A leucine on one of the target's helices lay under a cluster of binder side chains, at one side of a site where hydrophobic residues mingled with glutamates and arginines. The target was a Fido domain-containing protein from Verrucomicrobiota, and the binder was a 77-residue minibinder that met it mainly with its second and third helices.

Target sequence: MKKVWLSEIPWSVVVETNRLLCAPKGAFHGPTSDGFETTKQLWNKRYTSEMELNQAIQLCRECHRLAPFCNFNGNTFVAIIRTIIGNLDLSPDLSVALRSLAGHIVAGISTPEEEKQLLELIDRHIPTRHD

Starting binder: MKDKLIKFLERLLKFIKKIKNSSGSNDDFFNIVIFFLLMLIEYLRSNDDDGGDDDDFVIEALKMIIKYLRKVIKKLK

Folding the sequences together gives this model.
């Protein structure tokens, strides 16, 4: 199987995604004093289009927990991971399943069974990118 | 109506990807446009009858797409 590359997502896309989610709700789009810079540095250090899908899911989960924004942290990283998966050119059924499971994991509402199911689907259907 | 918008956005997405590939550019503005198009398409496919926020989110997403698309066009010149 050919390698699967993720979307190229600079930190500026993460910031703009939060602004997009805040604006219609009249919610304040702004950085947190402790979380924003830490999360920006983590994202810039670790996010690459060459990372494995599960690594990107776990990065988004961690970034949600670090709370870089005053509002909509979960929604921001859920929107990002769902869009990453939607761009992988997967069959519709697989795409729906992975987006749902990844969304729950990033939102912090997953069960251990859902996490196991995600890993099984990735192992079966998503080629690894390392040597 | 929703289906027609999705199809239009999908055609636009293919067109922007083609331009990016032809240009050979790794410019962030191409990636921003492509990613927000994908995000809007995903939102429209997964959203149902939560009508109050649909129009506002779609409008804001389109404004953002247009903003960065103008930046892409500027760089092509």
């Amino acid at each position: 199987m050919k390698k699967v590359w993720l979307s190229e997502i600079p930190w500026s896309v993460v910031v703009e995604t939060n602004r997009l989610l805040c604006a219609p709700k009249g919610a304040f789009h702004g950085p947190t004093s402790d979380g924003f810079e830490t999360t920006k540095q983590l994202w810039n250090k670790r996010y690459t289009s060459e990372m494995e899908l599960n690594q990107a899911i776990q990065l988004c989960r961690e970034c949600h927990r670090l709370a870089p924004f005053c509002n909509f942290n979960g929604n921001t990283f859920v929107a990002i991971i769902r869009t990453i998966i939607g761009n992988l050119d997967l069959s519709p059924d697989l795409s729906v399943a992975l987006r749902s499971l990844a969304g729950h994991i990033v939102a912090g509402i997953s069960t251990p069974e859902e996490e196991k199911q995600l890993l099984e689907l990735i192992d079966r259907h998503i080629p690894t990118r390392h040597d | 109506m929703k289906d027609k918008l999705i199809k239009f956005l999908e055609r636009l997405l293919k067109f922007i990807k083609k331009i990016k590939n032809s240009s050979g550019s790794n410019d962030d503005f191409f990636n921003i446009v492509i990613f927000f198009l994908l995000m809007l398409i995903e939102y429209l496919r997964s959203n149902d009858d939560d009508g109050g926020d649909d129009d506002d989110f779609v409008i804001e997403a389109l404004k953002m797409i247009i903003k960065y698309l103008r930046k892409v066009i500027k760089k092509l010149k």

Every structure and outcome here was a computer prediction, and none was measured. Each trial made substitutions in the best binder so far, called the parent.

Trial 1 changed Phe35 to Tyr and Ala61 to Asp. On the second helix, Phe35 had nestled among the target's Ile9, Val13, Ile80 and Thr83, while Ala61, on the third, had rested on target Leu20. The predicted outcome was a large loss. The binder could no longer be placed with confidence. Both substitutions brought polar groups to hydrophobic surfaces, so either could have been responsible.

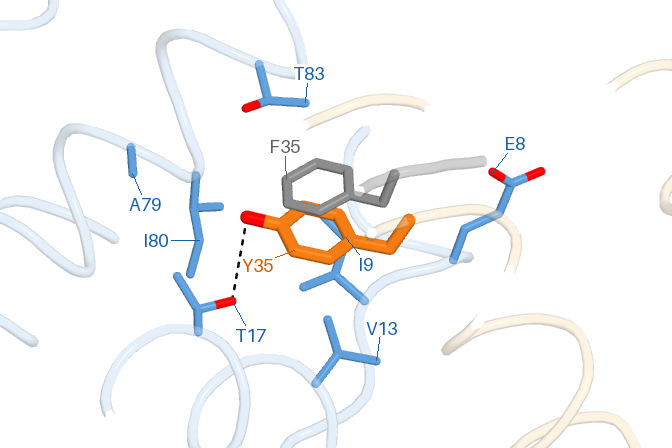
Phe35 to Tyr near target Ile9, Val13, Ile80 and Thr83, with the old side chain gray, the new one orange and target residues blue. Each close-up shows one of several predicted models, with close polar atoms joined by dashes; a bond that most other predictions lack is treated as absent in the text.

Trial 2 changed Asp53 to Glu on the third helix, where the aspartate had formed a salt bridge with target Lys25. This likely made the binder neither tighter nor looser. The longer glutamate only grazed the lysine, suggesting that this peripheral charge pair contributed little.

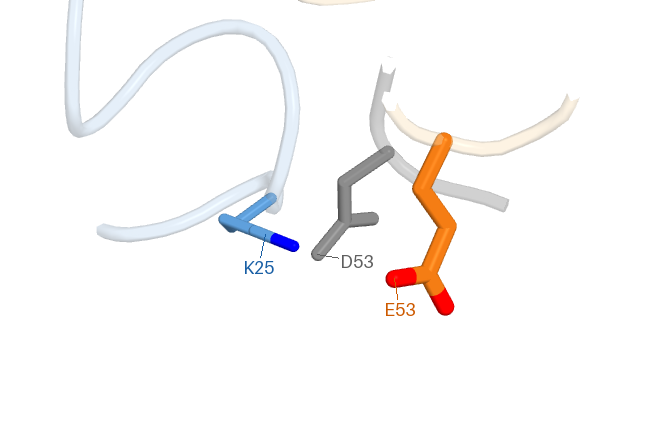
Asp53 to Glu beside target Lys25.

Trial 3 changed Asp28 to Glu and Leu38 to Ile, both on the second helix. The old residues had touched target Pro10 and Asn87, respectively. The pair had no predicted effect on binding. Glu28 eased away from Pro10, while Ile38 kept Asn87 and reached target Thr83 and Gly86. The conservative changes may have been harmless, or may have offset each other.

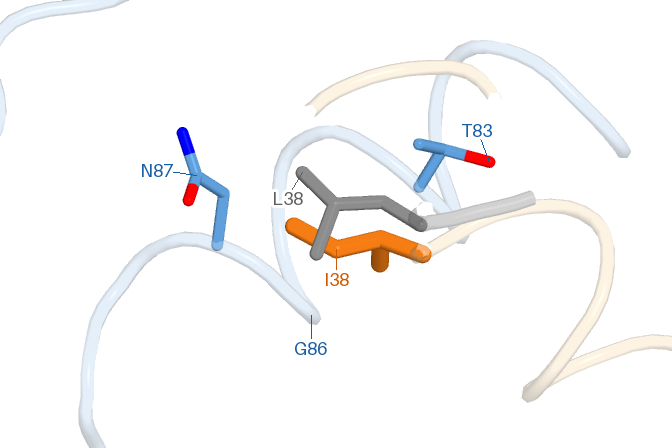
Leu38 to Ile beside target Thr83, Gly86 and Asn87.

Trial 4 changed Lys20 to Asn on the binder's first helix, where the lysine had just brushed target Glu8. The modeled complex suggested no change in binding. Asparagine made no lasting contact with the target, and the lysine had probably been too marginal to miss.

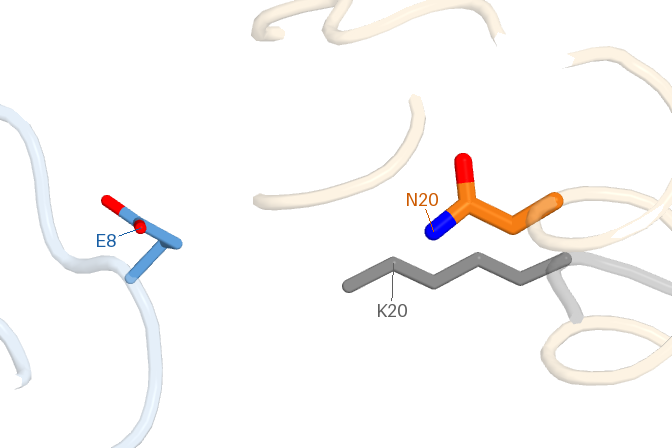
Binder Lys20 to Asn near target Glu8.

Trial 5 changed Phe36 to Tyr and Ser46 to Gly on the second helix. Phe36 had lain against target Glu16 and Thr17, and Ser46 had skimmed target Arg82. The predicted outcome was a loss. Tyr36 hydrogen-bonded to the backbone of Glu16 and Thr17 and reached target Leu20, but binder Ala61 and Tyr68 lost their contacts. The hydroxyl may have disturbed nearby packing, or the flexible glycine may have destabilized the helix.

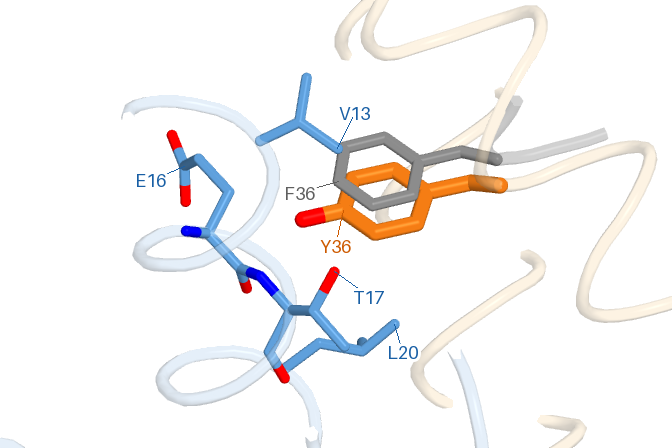
Phe36 to Tyr among target Val13, Glu16, Thr17 and Leu20.

Trial 6 changed Asn31 to Pro on the second helix and Tyr68 to Phe on the third. They had touched target Glu8 and Glu16, respectively. Together the substitutions likely made a looser binder. Pro31 stayed against Glu8, but Phe68 lost steady contact with the target. Plausible causes were the missing hydroxyl, a natural partner for glutamate, and the strain that proline puts on a helix.

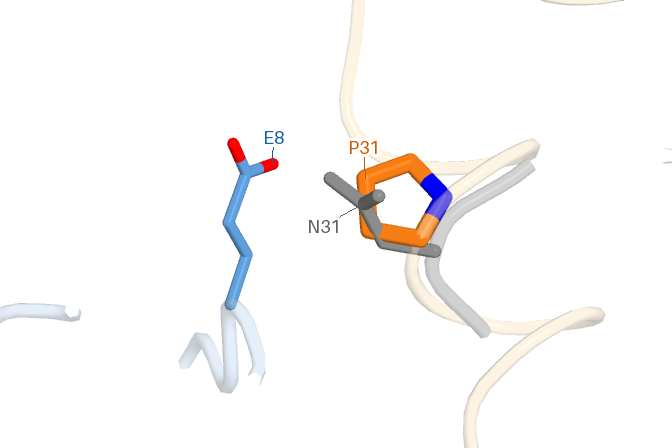
Asn31 to Pro beside target Glu8.

Trial 7 changed only Phe35 to Leu, replacing the ring that sat among target Ile9, Val13, Ile80 and Thr83. This weakened predicted binding. Leucine no longer reached Ile80, and binder Asp28 and Met39 slipped off target Pro10 and Ala79. The shorter side chain apparently left the hydrophobic hollow underfilled.

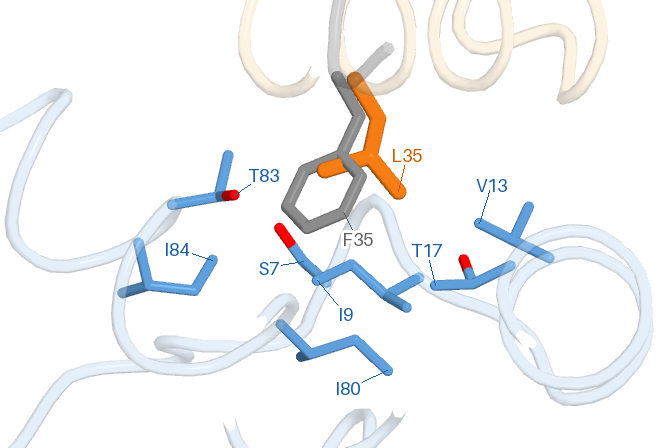
Phe35 to Leu among target residues including Ile9, Val13, Ile80 and Thr83.

Trial 8 changed Asp56 to Gln and Ala61 to Tyr on the third helix. Asp56 had grazed target Pro24, and Ala61 had sat on target Leu20. The modeled complex suggested looser binding. Gln56 settled onto Pro24, but Tyr61 only brushed target Leu20 and Leu21, and binder Phe57 lost Leu20. A ring in alanine's place may have propped the helix away, though the pairing left this uncertain.

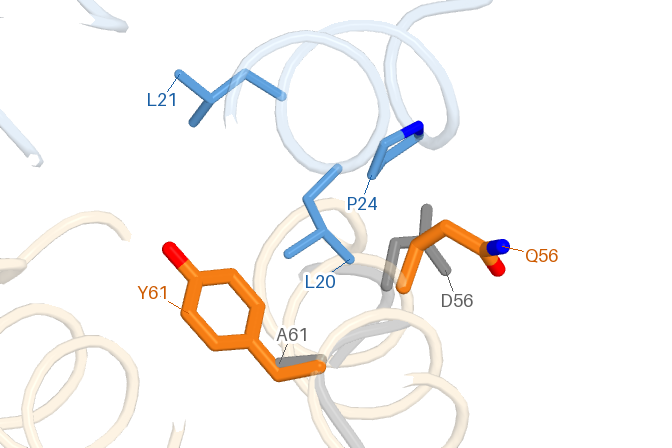
Ala61 to Tyr and Asp56 to Gln near target Leu20, Leu21 and Pro24.

Trial 9 changed Phe35 to Met, again in the hollow lined by target Ile9, Val13, Ile80 and Thr83. The predicted outcome was no change. Methionine touched the same residues as the ring, including Ile80, which leucine had missed. Hydrophobic reach therefore seemed to matter more than aromaticity.

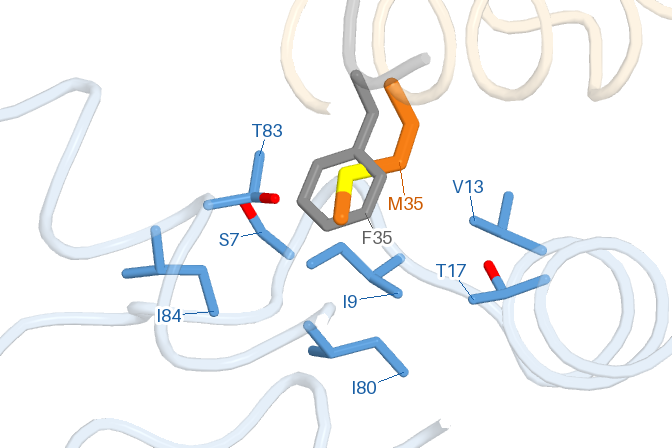
Phe35 to Met among target residues including Ile9, Val13, Ile80 and Thr83.

Trial 10 changed Glu60 to Asp on the third helix, where the glutamate had leaned on target Pro24. This likely made a looser binder. Aspartate made only glancing contact with target Leu20, Ala23 and Pro24. Since the charge was unchanged, glutamate's extra methylene probably supplied useful packing, and its greater preference for helices may also have helped.

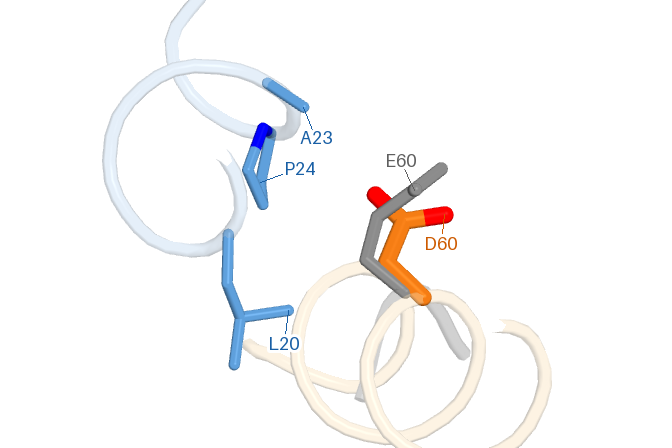
Glu60 to Asp near target Leu20, Ala23 and Pro24.

Trial 11 changed Phe35 to Leu and Leu38 to Tyr. Phe35 had filled the hydrophobic hollow, and Leu38 had touched target Asn87. The pair weakened predicted binding. Leu35 lost target Val13 and Ile80 while picking up Trp5, and Tyr38 traded Asn87 for Thr83 and Gly86. Leu35 had already been unfavorable alone, so the tyrosine's own effect was unclear.

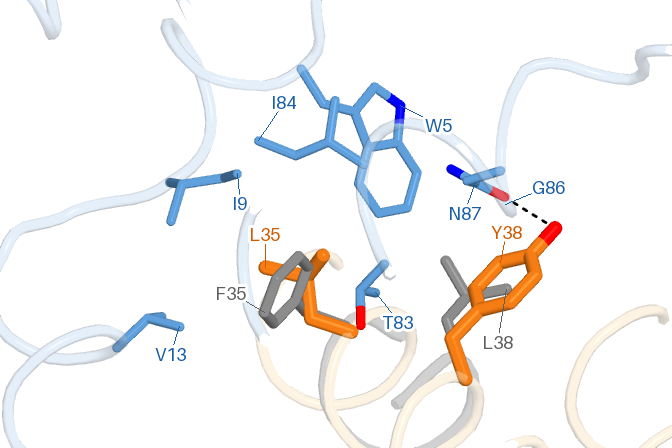
Phe35 to Leu and Leu38 to Tyr near target residues including Trp5, Ile9, Thr83 and Gly86.

Trial 12 changed Asn31 to Gln and Leu38 to Lys, where the old residues had touched target Glu8 and Asn87, respectively. The modeled complex suggested tighter binding. Gln31 kept Glu8 and extended to target Pro10, while Lys38 kept Asn87 and formed a salt bridge with Glu8. Long polar side chains seemed to suit this edge of the site, although neither substitution could be credited alone. This design became the parent.

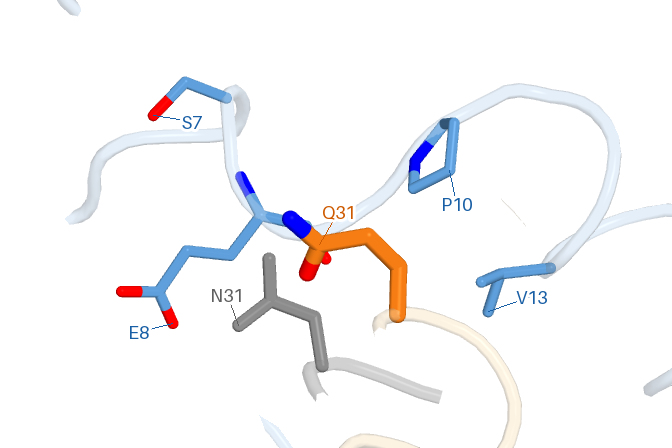
Asn31 to Gln near target Ser7, Glu8, Pro10 and Val13.

Trial 13 changed Met39 to Tyr and Glu42 to Gln on the second helix. Met39 had rested on target Thr17, and Glu42 had formed salt bridges with target Arg82 and Arg99. The predicted outcome was a loss. Tyr39 merely skimmed target Thr83, Gln42 lay against target Gly86, and binder Ala61 came off target Leu20. The ring may have fitted poorly, but the simultaneous loss of the salt bridges clouded the cause.

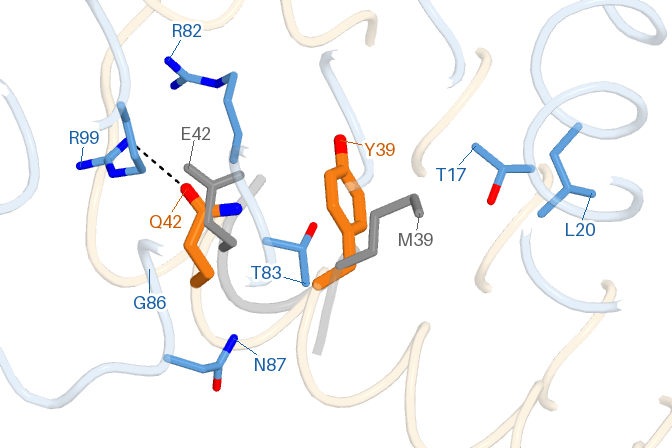
Glu42 to Gln and Met39 to Tyr near target residues including Thr17, Arg82, Thr83, Gly86 and Arg99.

Trial 14 changed Met64 to Gln on the third helix, where methionine had spanned target Glu16, Arg19 and Leu20. This likely made the binder neither tighter nor looser. Glutamine touched Glu16 and Leu20 only lightly, while binder Glu60 gained contact with Leu20. This partly polar patch seemed to accept a flexible side chain of either character.

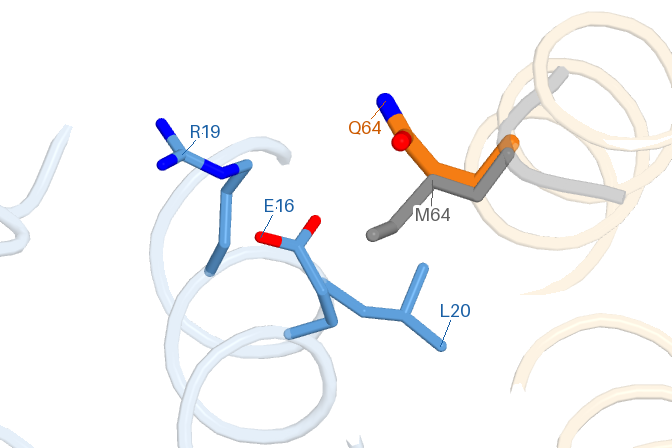
Met64 to Gln near target Glu16, Arg19 and Leu20.

Trial 15 changed Ser46 to Arg and Met64 to Trp. In the parent, Ser46 had hydrogen-bonded to target Arg99, and Met64 had covered target Glu16, Arg19 and Leu20. The pair weakened predicted binding. Arg46 lost the hydrogen bond and brought its positive charge close to target Arg82, while Trp64 gave up Glu16. Repulsion was a plausible cause, as was the bulk of the tryptophan.

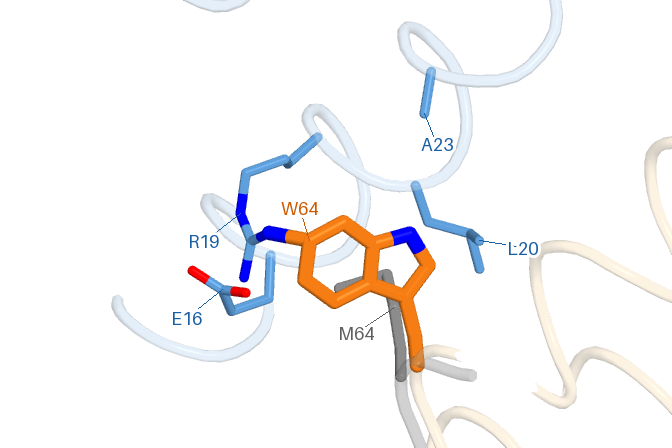
Met64 to Trp near target Glu16, Arg19, Leu20 and Ala23.

Trial 16 changed Lys38 to Gln, replacing the residue that had paired with target Glu8 and touched Asn87. The modeled complex suggested no change in binding. Glutamine kept Asn87 and hydrogen-bonded to target Ser7, while binder Lys20 took up a salt bridge with Glu8. A charge at position 38 thus appeared dispensable, perhaps because these contacts compensated.

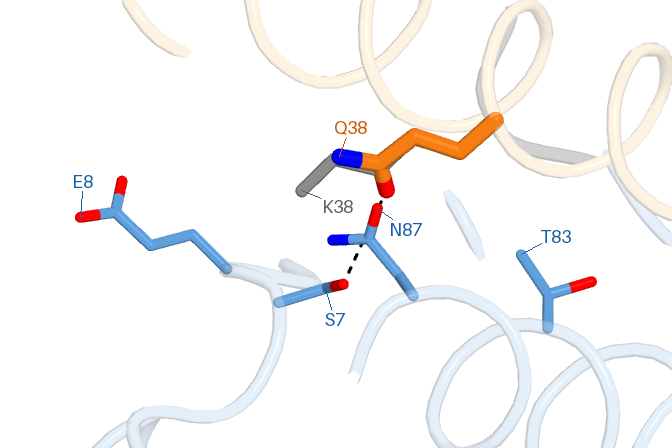
Lys38 to Gln near target Ser7, Glu8, Thr83 and Asn87.

Trial 17 changed Ile32 to Tyr on the second helix, where isoleucine had sat against target Val13. The predicted outcome was a large loss. Tyrosine kept Val13 and hydrogen-bonded to target Ser12, but binder Asp28 lost its own hydrogen bond to Ser12, and both Asp28 and Gln31 left target Pro10. The larger side chain probably pushed its neighbors off the target.

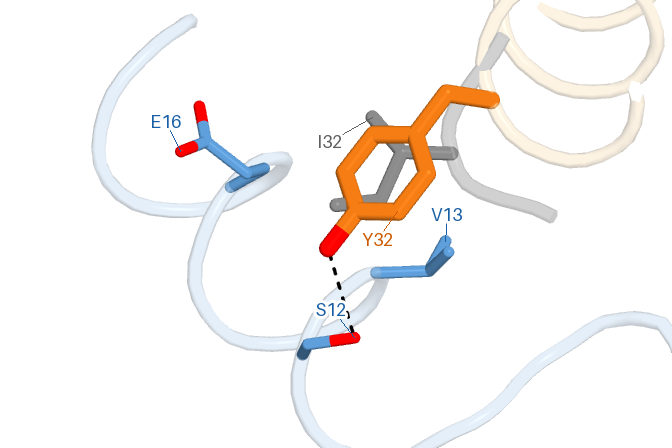
Ile32 to Tyr near target Ser12, Val13 and Glu16.

Trial 18 changed Glu42 to Leu, replacing the partner of target Arg82 and Arg99. This likely made a tighter binder. The salt bridges disappeared, and leucine lay against target Gly86 and Arg99, while binder Met39 gained target Thr83 and Glu60 gained target Leu20. Exposed salt bridges often yield little after the cost of shedding water, so covering the glycine and the arginine's hydrocarbon stem may have been worth more. This design became the parent.

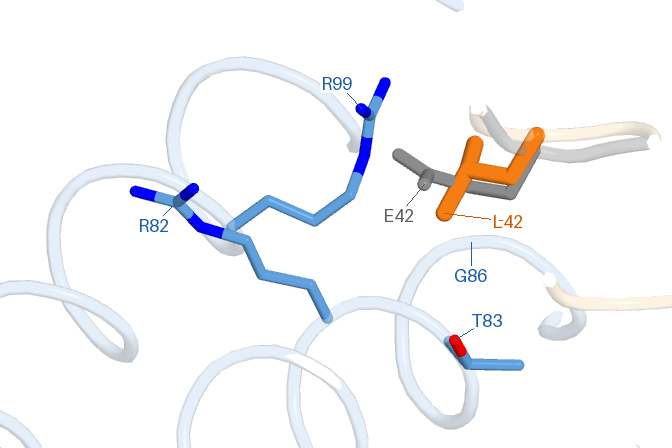
Glu42 to Leu among target Arg82, Thr83, Gly86 and Arg99.

Trial 19 changed Met39 to Leu, where methionine had stretched across target Thr17, Leu20 and Thr83. This had no predicted effect on binding. Leucine touched the same residues more lightly, so a moderately sized hydrophobic side chain seemed sufficient. The parent kept its methionine.

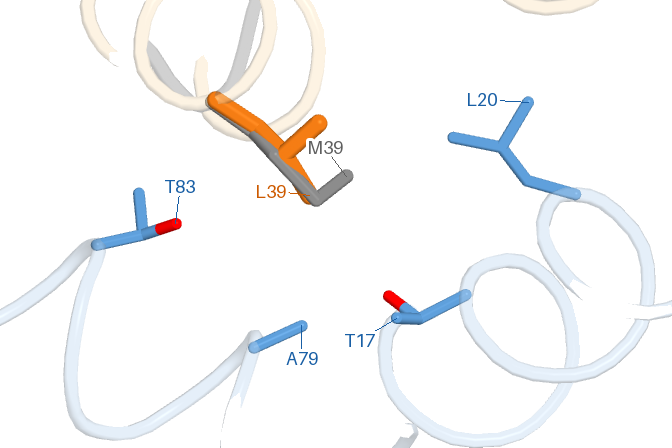
Met39 to Leu near target Thr17, Leu20, Ala79 and Thr83.

The best design came from trial 18 and carried Asn31 to Gln, Leu38 to Lys and Glu42 to Leu. It was predicted to bind far better than the starting binder, with a confidently modeled interface.

Final binder: MKDKLIKFLERLLKFIKKIKNSSGSNDDFFQIVIFFLKMLILYLRSNDDDGGDDDDFVIEALKMIIKYLRKVIKKLK

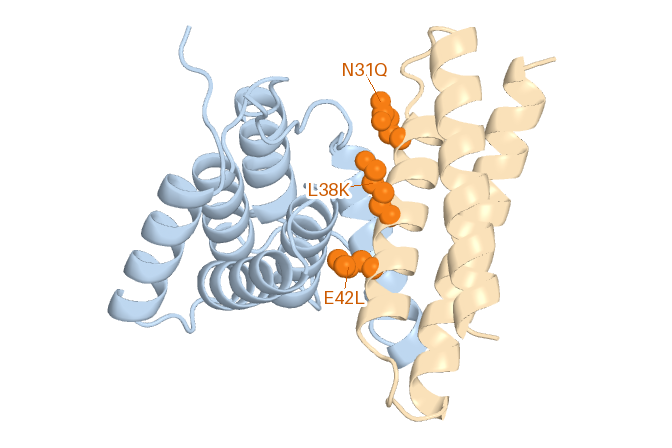
The final complex, with the target pale blue, the binder pale orange and the side chains that differ from the start as orange spheres.

The predictions favored a closely fitted hydrophobic center on the binder's second helix. Position 35 needed enough reach to meet target Ile80, which Phe and Met supplied. Ile32 suited target Val13, Phe36 lay across target Glu16, Thr17 and Leu20, and position 39 accepted Met or Leu. At position 42, Leu was preferred to Glu despite the neighboring arginines. Toward the target's loop around Glu8, the favored combination was Gln31 with Lys or Gln at 38.

On the third helix, the favored arrangement kept Phe57 and the small Ala61 against target Leu20, Glu60 long enough to reach Pro24, Met or Gln at 64, and Tyr68 beside Glu16. The clearest substitutions to avoid were Tyr at 32, Leu at 35 and Asp at 60. Tyr at 35, 36 or 39, Asp or Tyr at 61, Pro at 31, Gly or Arg at 46, Trp at 64 and Phe at 68 were also suspect, though each had been tried only alongside another substitution.